The target is the dinitrogenase iron-molybdenum cofactor biosynthesis domain-containing protein of candidate division Zixibacteria bacterium SM23_81.

Target sequence: MTIAVPLFGLRVSPRFDCAPDMMLVTVDGGEITSRQRFSMGQINSLARINWICQRGVDVVVCGGITRFSMRSLTNRGLQVFPWVTGDAEEIIEMFLSGRLRSGLVVEAGKRQRRWRCRGRRGNGPWVMD

Starting minibinder sequence: DFDEEELIKVLSEMMDDYIKLQGVPKSLKESIIKIIRKEMKNHKKNPEEYFEFFFKLMDEAVKISKQ

Predicted structure:
């Protein structure tokens, strides 16, 4: 499994679409087997999405993201965990343990458990189970 | 249904990072939070829509601050 994390310094970037760096994390058997950091430069959202897809990414964990970018990723079969803020390494460990406590997370075709209303009701905000 | 104060807390943390990334004046933070709280009283948006609204406000603040 390969996770992409847009970065700003050591933190998850507040914006997916203009993040200066990207970290790719490879996970096998629940363990991190590699981390690679890339400088993204000044590329547009579509080029950024294509870059991610070309590298066989399965999951994006990110901060703010436009509806266009979100739909573009999920339409290509990627899972997206958006509206995350904090230290990137801590966030990755929380994601892998199923304990991520970031903001709103939306996935195409699946309901994100961390952002469900208590009791799994409504179209409102999600909270941790 | 969602916890409005938890959403505001998350937006505030993201705003701090956004300010550093884009160079937006810190003084606009409270104004933007006030606008979002006012919008929440209408209960017309889900959390995703509030995040989108928030980023539109931040993008406008960046545009104005660079004039």
């Amino acid at each position: 499994m390969t996770i992409a994390v847009p970065l700003f310094g050591l933190r998850v970037s507040p914006r997916f679409d203009c993040a200066p760096d990207m970290m790719l994390v490879t996970v096998d058997g629940g363990e991190i087997t590699s981390r690679q950091r890339f400088s993204m430069g000044q590329i547009n959202s579509l080029a950024r999405i294509n870059w991610i897809c070309q590298r066989g990414v399965d999951v994006v964990v990110c901060g703010g993201i436009t509806r266009f970018s979100m739909r573009s990723l999920t339409n290509r079969g990627l899972q997206v965990f958006p509206w995350v803020t904090g230290d990137a390494e801590e966030i990755i460990e929380m994601f892998l343990s199923g304990r991520l406590r970031s903001g709103l997370v939306v996935e195409a075709g699946k309901r994100q458990r961390r952002w469900r209303c208590r009791g799994r009701r409504g179209n409102g905000p999600w909270v941790m189970d | 249904d969602f916890d409005e104060e938890e959403l505001i807390k998350v937006l505030s943390e993201m705003m701090d990072d956004y300010i550093k990334l884009q160079g937006v004046p810190k003084s606009l933070k409270e104004s933007i939070i006030k606008i979002i709280r006012k919008e929440m009283k209408n209960h017309k948006k889900n959390p995703e829509e509030y995040f989108e609204f928030f980023f539109k406000l931040m993008d406008e603040a960046v545009k104005i601050s660079k004039q």

All structures and binding outcomes described here come from computational prediction, and none is measured.

## Mutant 1: positions 2 and 17

The starting binder receives two swaps, F to Y at position 2 and D to W at position 17. F2, in a loop, has no stable target contact, while D17 on helix 1 lies against target R11 and P14 and forms a salt bridge with the arginine. The mutant is predicted to diminish binding and is discarded. It cannot be placed reliably on the target, possibly because a bulky indole replaces a paired charge.

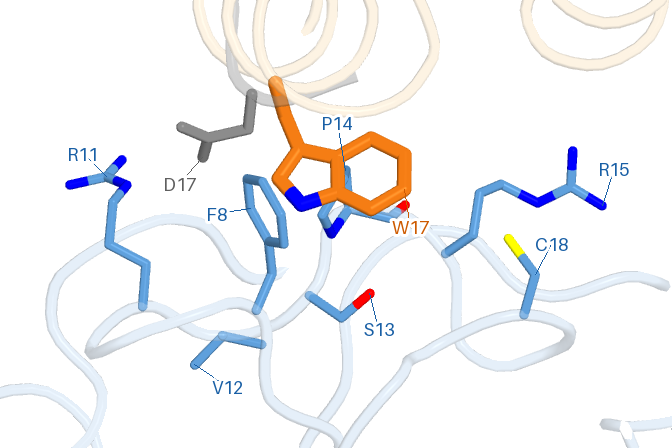
D to W at position 17, overlaid on the parent's pose near target R11 and P14, with the old side chain gray, the new one orange and target residues blue. Dashes in these pictures mark polar contacts in a single prediction; only those that persist from model to model count as bonds in the text.

## Mutant 2: positions 13 and 18

Helix 1 takes E to A at position 13 and Y to F at position 18. E13 rests on target T85, and Y18 on target P14 and R15. Together the swaps are predicted to boost binding, so this mutant becomes the parent, the design on which further swaps are made. A13 makes no lasting contact, and F18 keeps the tyrosine's partners. The binder shifts, reaching target V105, C18 and I65 while giving up contacts with G103, G63 and L104. Shedding polar groups may allow a better seating.

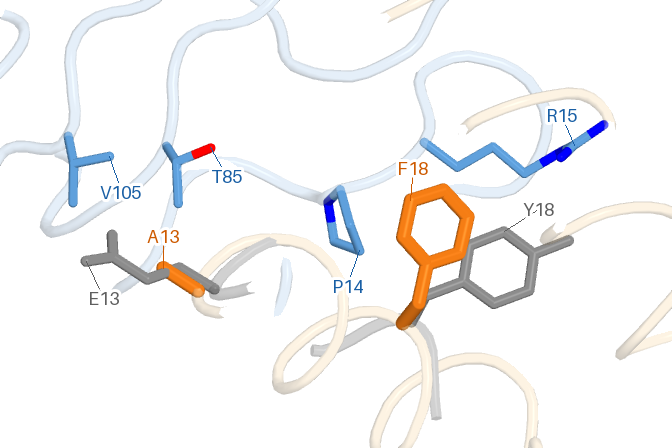
Y to F at position 18 and E to A at position 13, with target P14, R15 and T85.

## Mutant 3: positions 6 and 59

The swaps are E to L at position 6 and D to F at position 59. Binder E6 pairs with target R113 and touches M128; D59, on helix 3, pairs with target R15. The combination is predicted to diminish binding, and the parent stands. L6 finds no steady partner, while F59 lies against target R15 without balancing its charge. The lost salt bridges are the likely cost.

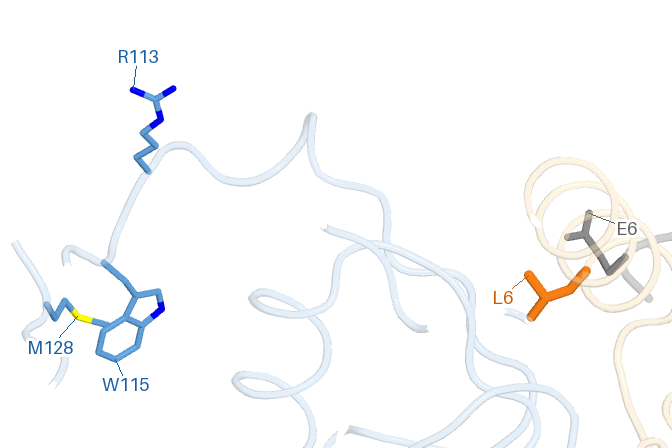
E to L at position 6, with target R113, W115 and M128.

## Mutant 4: position 10

Binder V10 touches target V105. A lone swap, V to I at position 10, is predicted to diminish binding and is dropped. I10 also reaches target W115, but the binder moves and loses contacts with target C18 and T66. In this parent, the extra methyl group may disturb packing elsewhere.

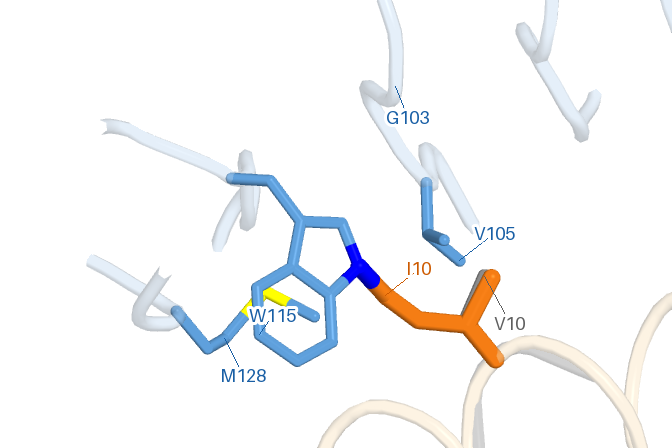
V to I at position 10, with target V105 and W115.

## Mutant 5: position 21

L to M at position 21 alters a helix 1 residue lying against target F8, P14, C18 and P20. The swap is predicted to boost binding and is carried forward. M21 keeps all these partners but P20, and binder Q22 trades its contact with target C18 for a hydrogen bond to R15. Flexible, unbranched methionine may let its neighbor settle more favorably.

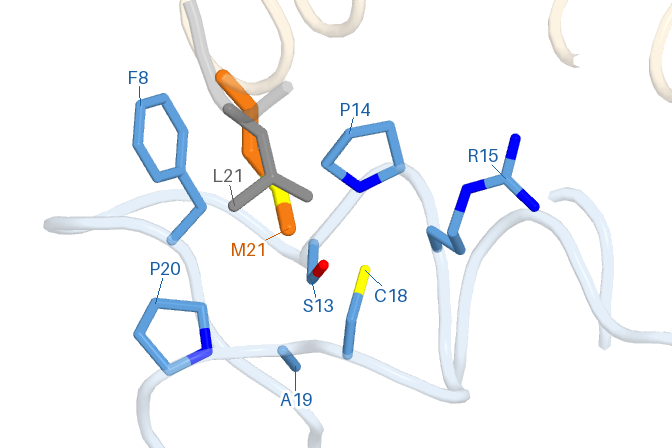
L to M at position 21, with target F8, P14, C18 and P20.

## Mutant 6: positions 6, 14 and 48

This mutant combines E to Y at position 6, M to I at position 14 and E to D at position 48. In the parent, E6 only grazes target W115, M14 rests on target W83 and T85, and E48 has no stable partner. The set is predicted to boost binding and gives the new parent.

Y6 hydrogen-bonds to the backbone of target G103 and V105 and lies against W115 and M128. I14 meets target P14, G63 and W83, while D48 merely brushes target R67 and W126. Binder V10 and L11 also reach target W83, though binder Q22 loses its hydrogen bond. Fuller hydrophobic packing and the tyrosine's bonds plausibly share the credit.

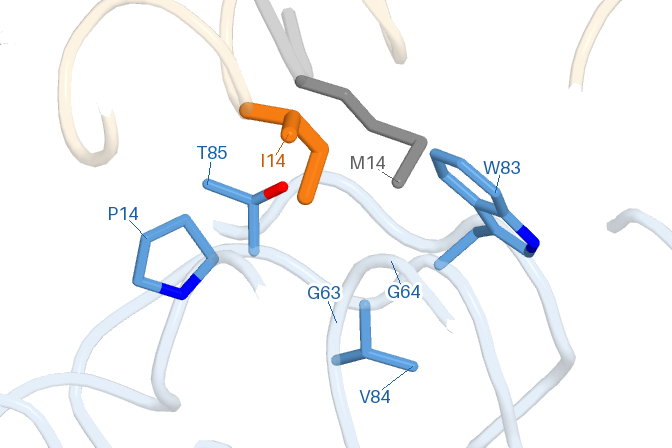
M to I at position 14, with target P14, G63 and W83.

## Mutant 7: positions 10, 13 and 17

The swaps are V to D at position 10, A to Q at position 13 and D to W at position 17. V10 contacts target W83 and G103, A13 now touches target T85 and V105, and D17 pairs with target R11. They are predicted to diminish binding greatly, and none is kept. No dependable bound arrangement emerges. A carboxylate in a nonpolar site and a lost salt bridge could each contribute.

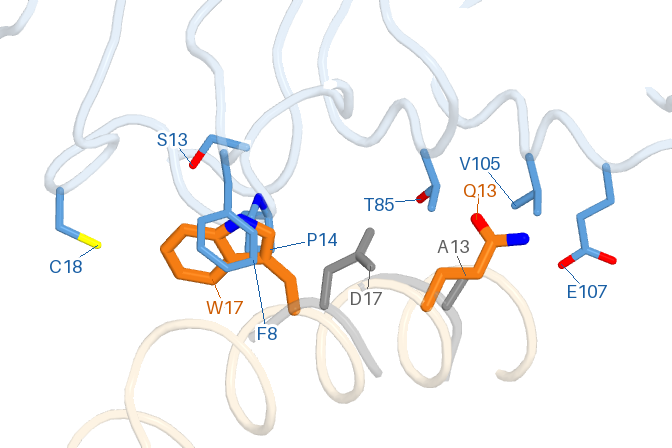
D to W at position 17 and A to Q at position 13, overlaid on the parent's pose near target P14, T85 and V105.

## Mutant 8: positions 9, 47 and 51

K to G at position 9 accompanies P to A at position 47 and F to M at position 51. K9 touches target V105, P47 target W126, and F51 target W83 and W126. Predicted to diminish binding, the mutant is set aside. A47 and M51 preserve their partners, but G9 has none. Glycine may also loosen helix 1, and methionine may cover the tryptophans less well than a ring.

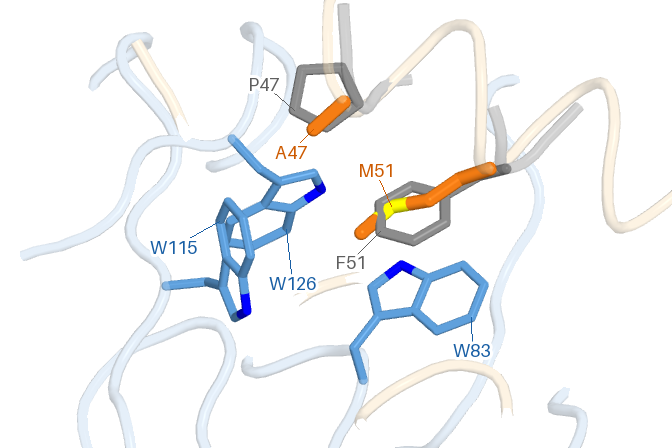
F to M at position 51 and P to A at position 47, with target W83 and W126.

## Mutant 9: positions 3 and 48

Here the binder takes D to S at position 3 and D to E at position 48. D3 forms a salt bridge with target R113, while D48 skims target R67 and W126. Predicted binding is essentially unchanged, and the parent is retained. S3 loses its bridge and E48 gains one with target R67, so the effects may cancel, although some packing on target W115 and W126 also disappears.

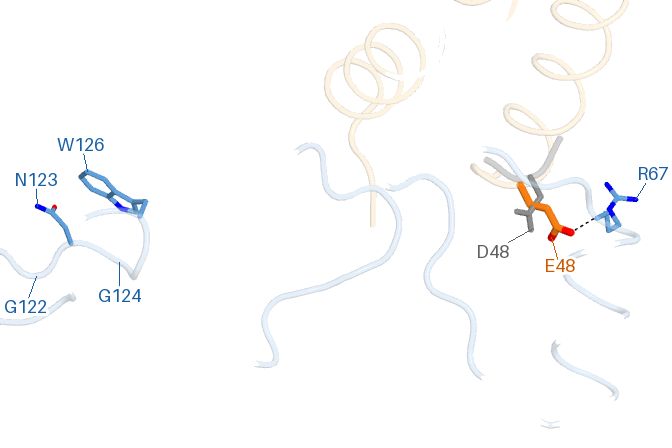
D to E at position 48, with target R67 and W126.

## Mutant 10: positions 3 and 6

D to S at position 3 returns with Y to K at position 6. D3 pairs with target R113, and Y6 engages target G103, V105, W115 and M128. This pairing is predicted to diminish binding and is not adopted. Neither new residue holds a contact. Since S3 is tolerated in mutant 9, losing the tyrosine is the likelier cause, although E48 may compensate there.

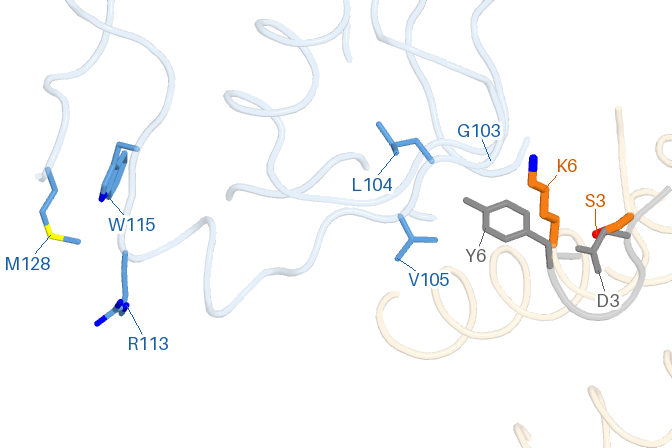
Y to K at position 6 and D to S at position 3, with target G103, V105 and R113.

## Mutant 11: positions 10, 18 and 48

The swaps are V to L at position 10, F to R at position 18 and D to E at position 48. V10 sits against target W83 and G103, F18 against target P14, and D48 just reaches target R67 and W126. The mutant is predicted to diminish binding sharply, leaving the parent in place. Its position on the target is uncertain, but binder R18 would plausibly be repelled by target R15.

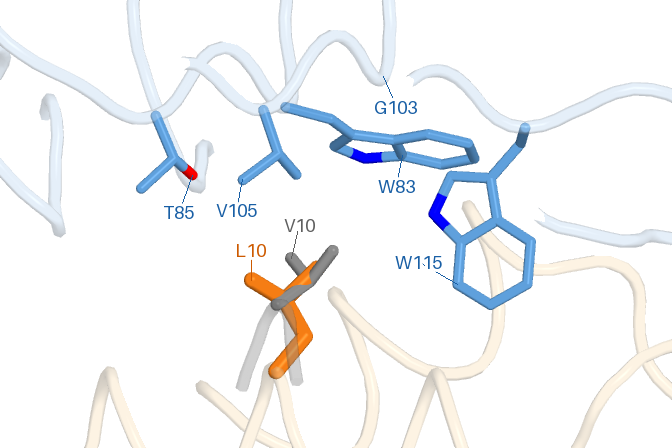
V to L at position 10, with target W83 and G103.

## Mutant 12: positions 55 and 59

Helix 3 receives F to M at position 55 and D to Q at position 59. F55 spans target R15, G64, I65, T66 and W83, and D59 pairs with that arginine. These swaps are predicted to diminish binding severely and are discarded. M55 retains only target G64 and W83, and Q59 scarcely meets target T66. Both positions thus release target R15, which probably explains much of the loss.

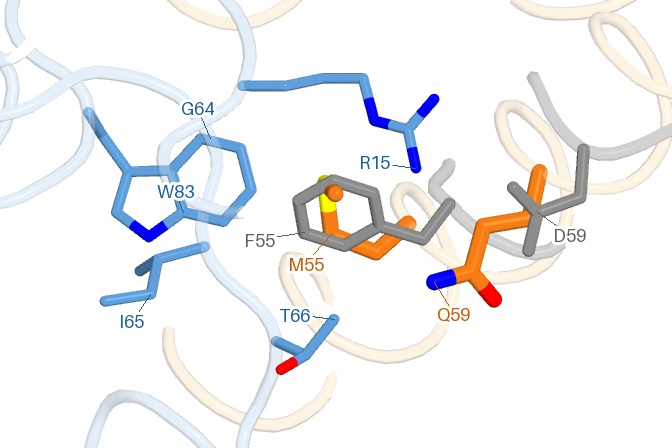
F to M at position 55 and D to Q at position 59, with target R15, G64, T66 and W83.

## Mutant 13: position 2

F to Y at position 2 now appears alone, in a parent whose F2 touches target W115. Binding is predicted to stay about the same, and the parent is kept. Y2 has no persistent contact, suggesting that this loop contributes little and that the tryptophan was the main liability in mutant 1.

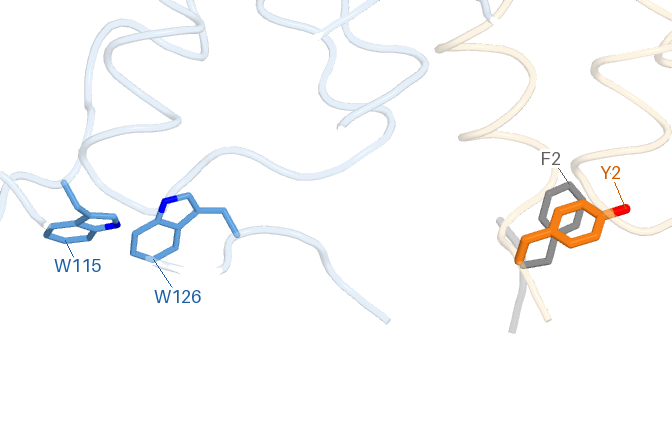
F to Y at position 2, with target W115 and W126.

## Mutant 14: position 7

Binder L7 leans on target W115. Swapping L to F at position 7 leaves predicted binding much as it was, so leucine stays. F7 meets the same tryptophan, and the larger ring apparently adds little.

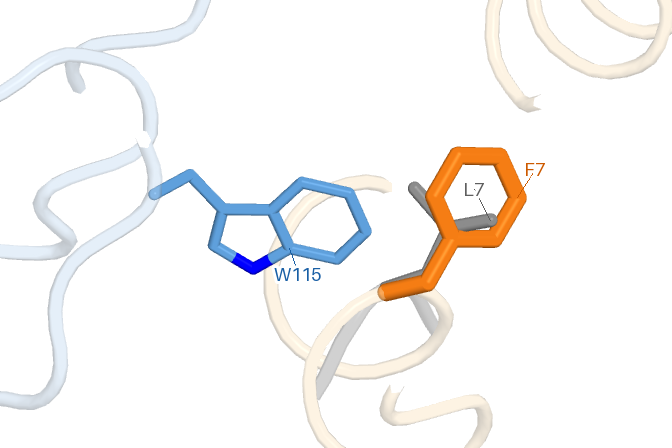
L to F at position 7, with target W115.

## Mutant 15: position 6

Y to F at position 6 removes the hydroxyl from a residue that bonds to the backbone of target G103 and V105 and touches W115 and M128. The swap is predicted to diminish binding, and tyrosine stays. F6 still lies against target W115 and M128 and adds R113, but the hydrogen bonds vanish. The hydroxyl therefore appears to supply something that ring packing cannot replace.

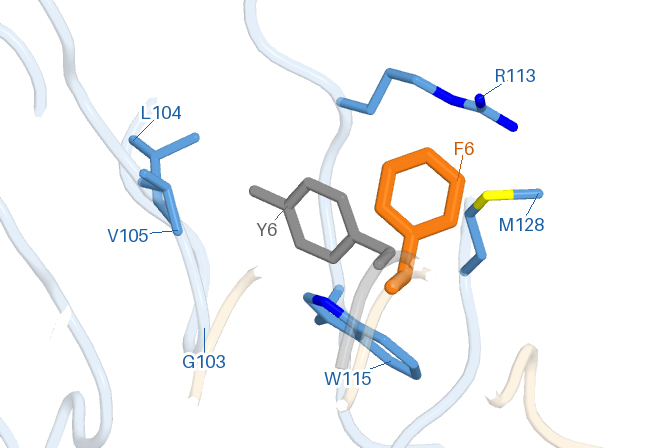
Y to F at position 6, with target G103, V105, W115 and M128.

## Mutant 16: positions 10 and 55

V to I at position 10 is combined with F to L at position 55. V10 contacts target W83 and G103, while F55 covers target R15, G64 through T66, and W83. The pair is predicted to boost binding, and both swaps are kept. I10 keeps valine's partners, L55 holds target R15, T66 and W83, and binder Y6 settles against target G103, leaving W115 and M128. The contacts do not readily explain the gain. Because isoleucine alone is unfavorable in mutant 4, its effect may depend on L55 or on the intervening swaps.

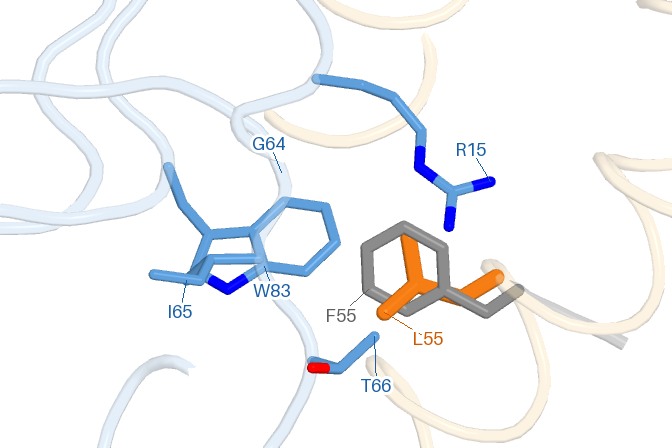
F to L at position 55, with target R15, T66 and W83.

## What the target favors

Mutant 16 is the best design overall, and its accumulated swaps are predicted to boost binding greatly over the start. It carries Y6, I10, A13, I14, F18, M21, D48 and L55.

Final sequence: DFDEEYLIKILSAIMDDFIKMQGVPKSLKESIIKIIRKEMKNHKKNPDEYFEFFLKLMDEAVKISKQ

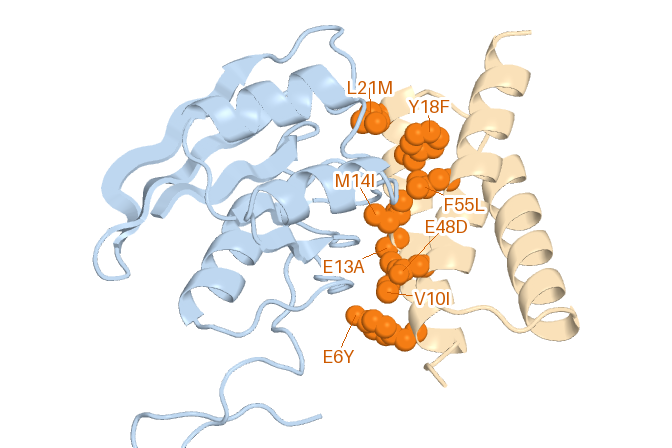
The final complex, with the target pale blue, the binder pale orange and side chains that differ from the start as orange spheres.

The predictions favor a hydrophobic face, formed by helices 1 and 3, laid across the target's loops. Binder I10, L11, I14, F51, F54 and L55 gather around target W83, while binder I14, F18 and M21 cover target P14, the methionine also reaching target F8. Branched aliphatic side chains suit positions 10, 14 and 55, though the best size at 10 appears to depend on context. A small residue fits at 13, a nonpolar ring at 18 and a flexible chain at 21.

Around this face, the predictions favor polar anchors: tyrosine at 6 for the backbone of target G103, and aspartates at 17 and 59 for target R11 and R15. Binder positions 2 and 7 tolerate the similar side chains tried. The swaps to avoid, judged mostly from combined mutants, are those that remove the anchors, put charge at 10 or 18, or place glycine within helix 1.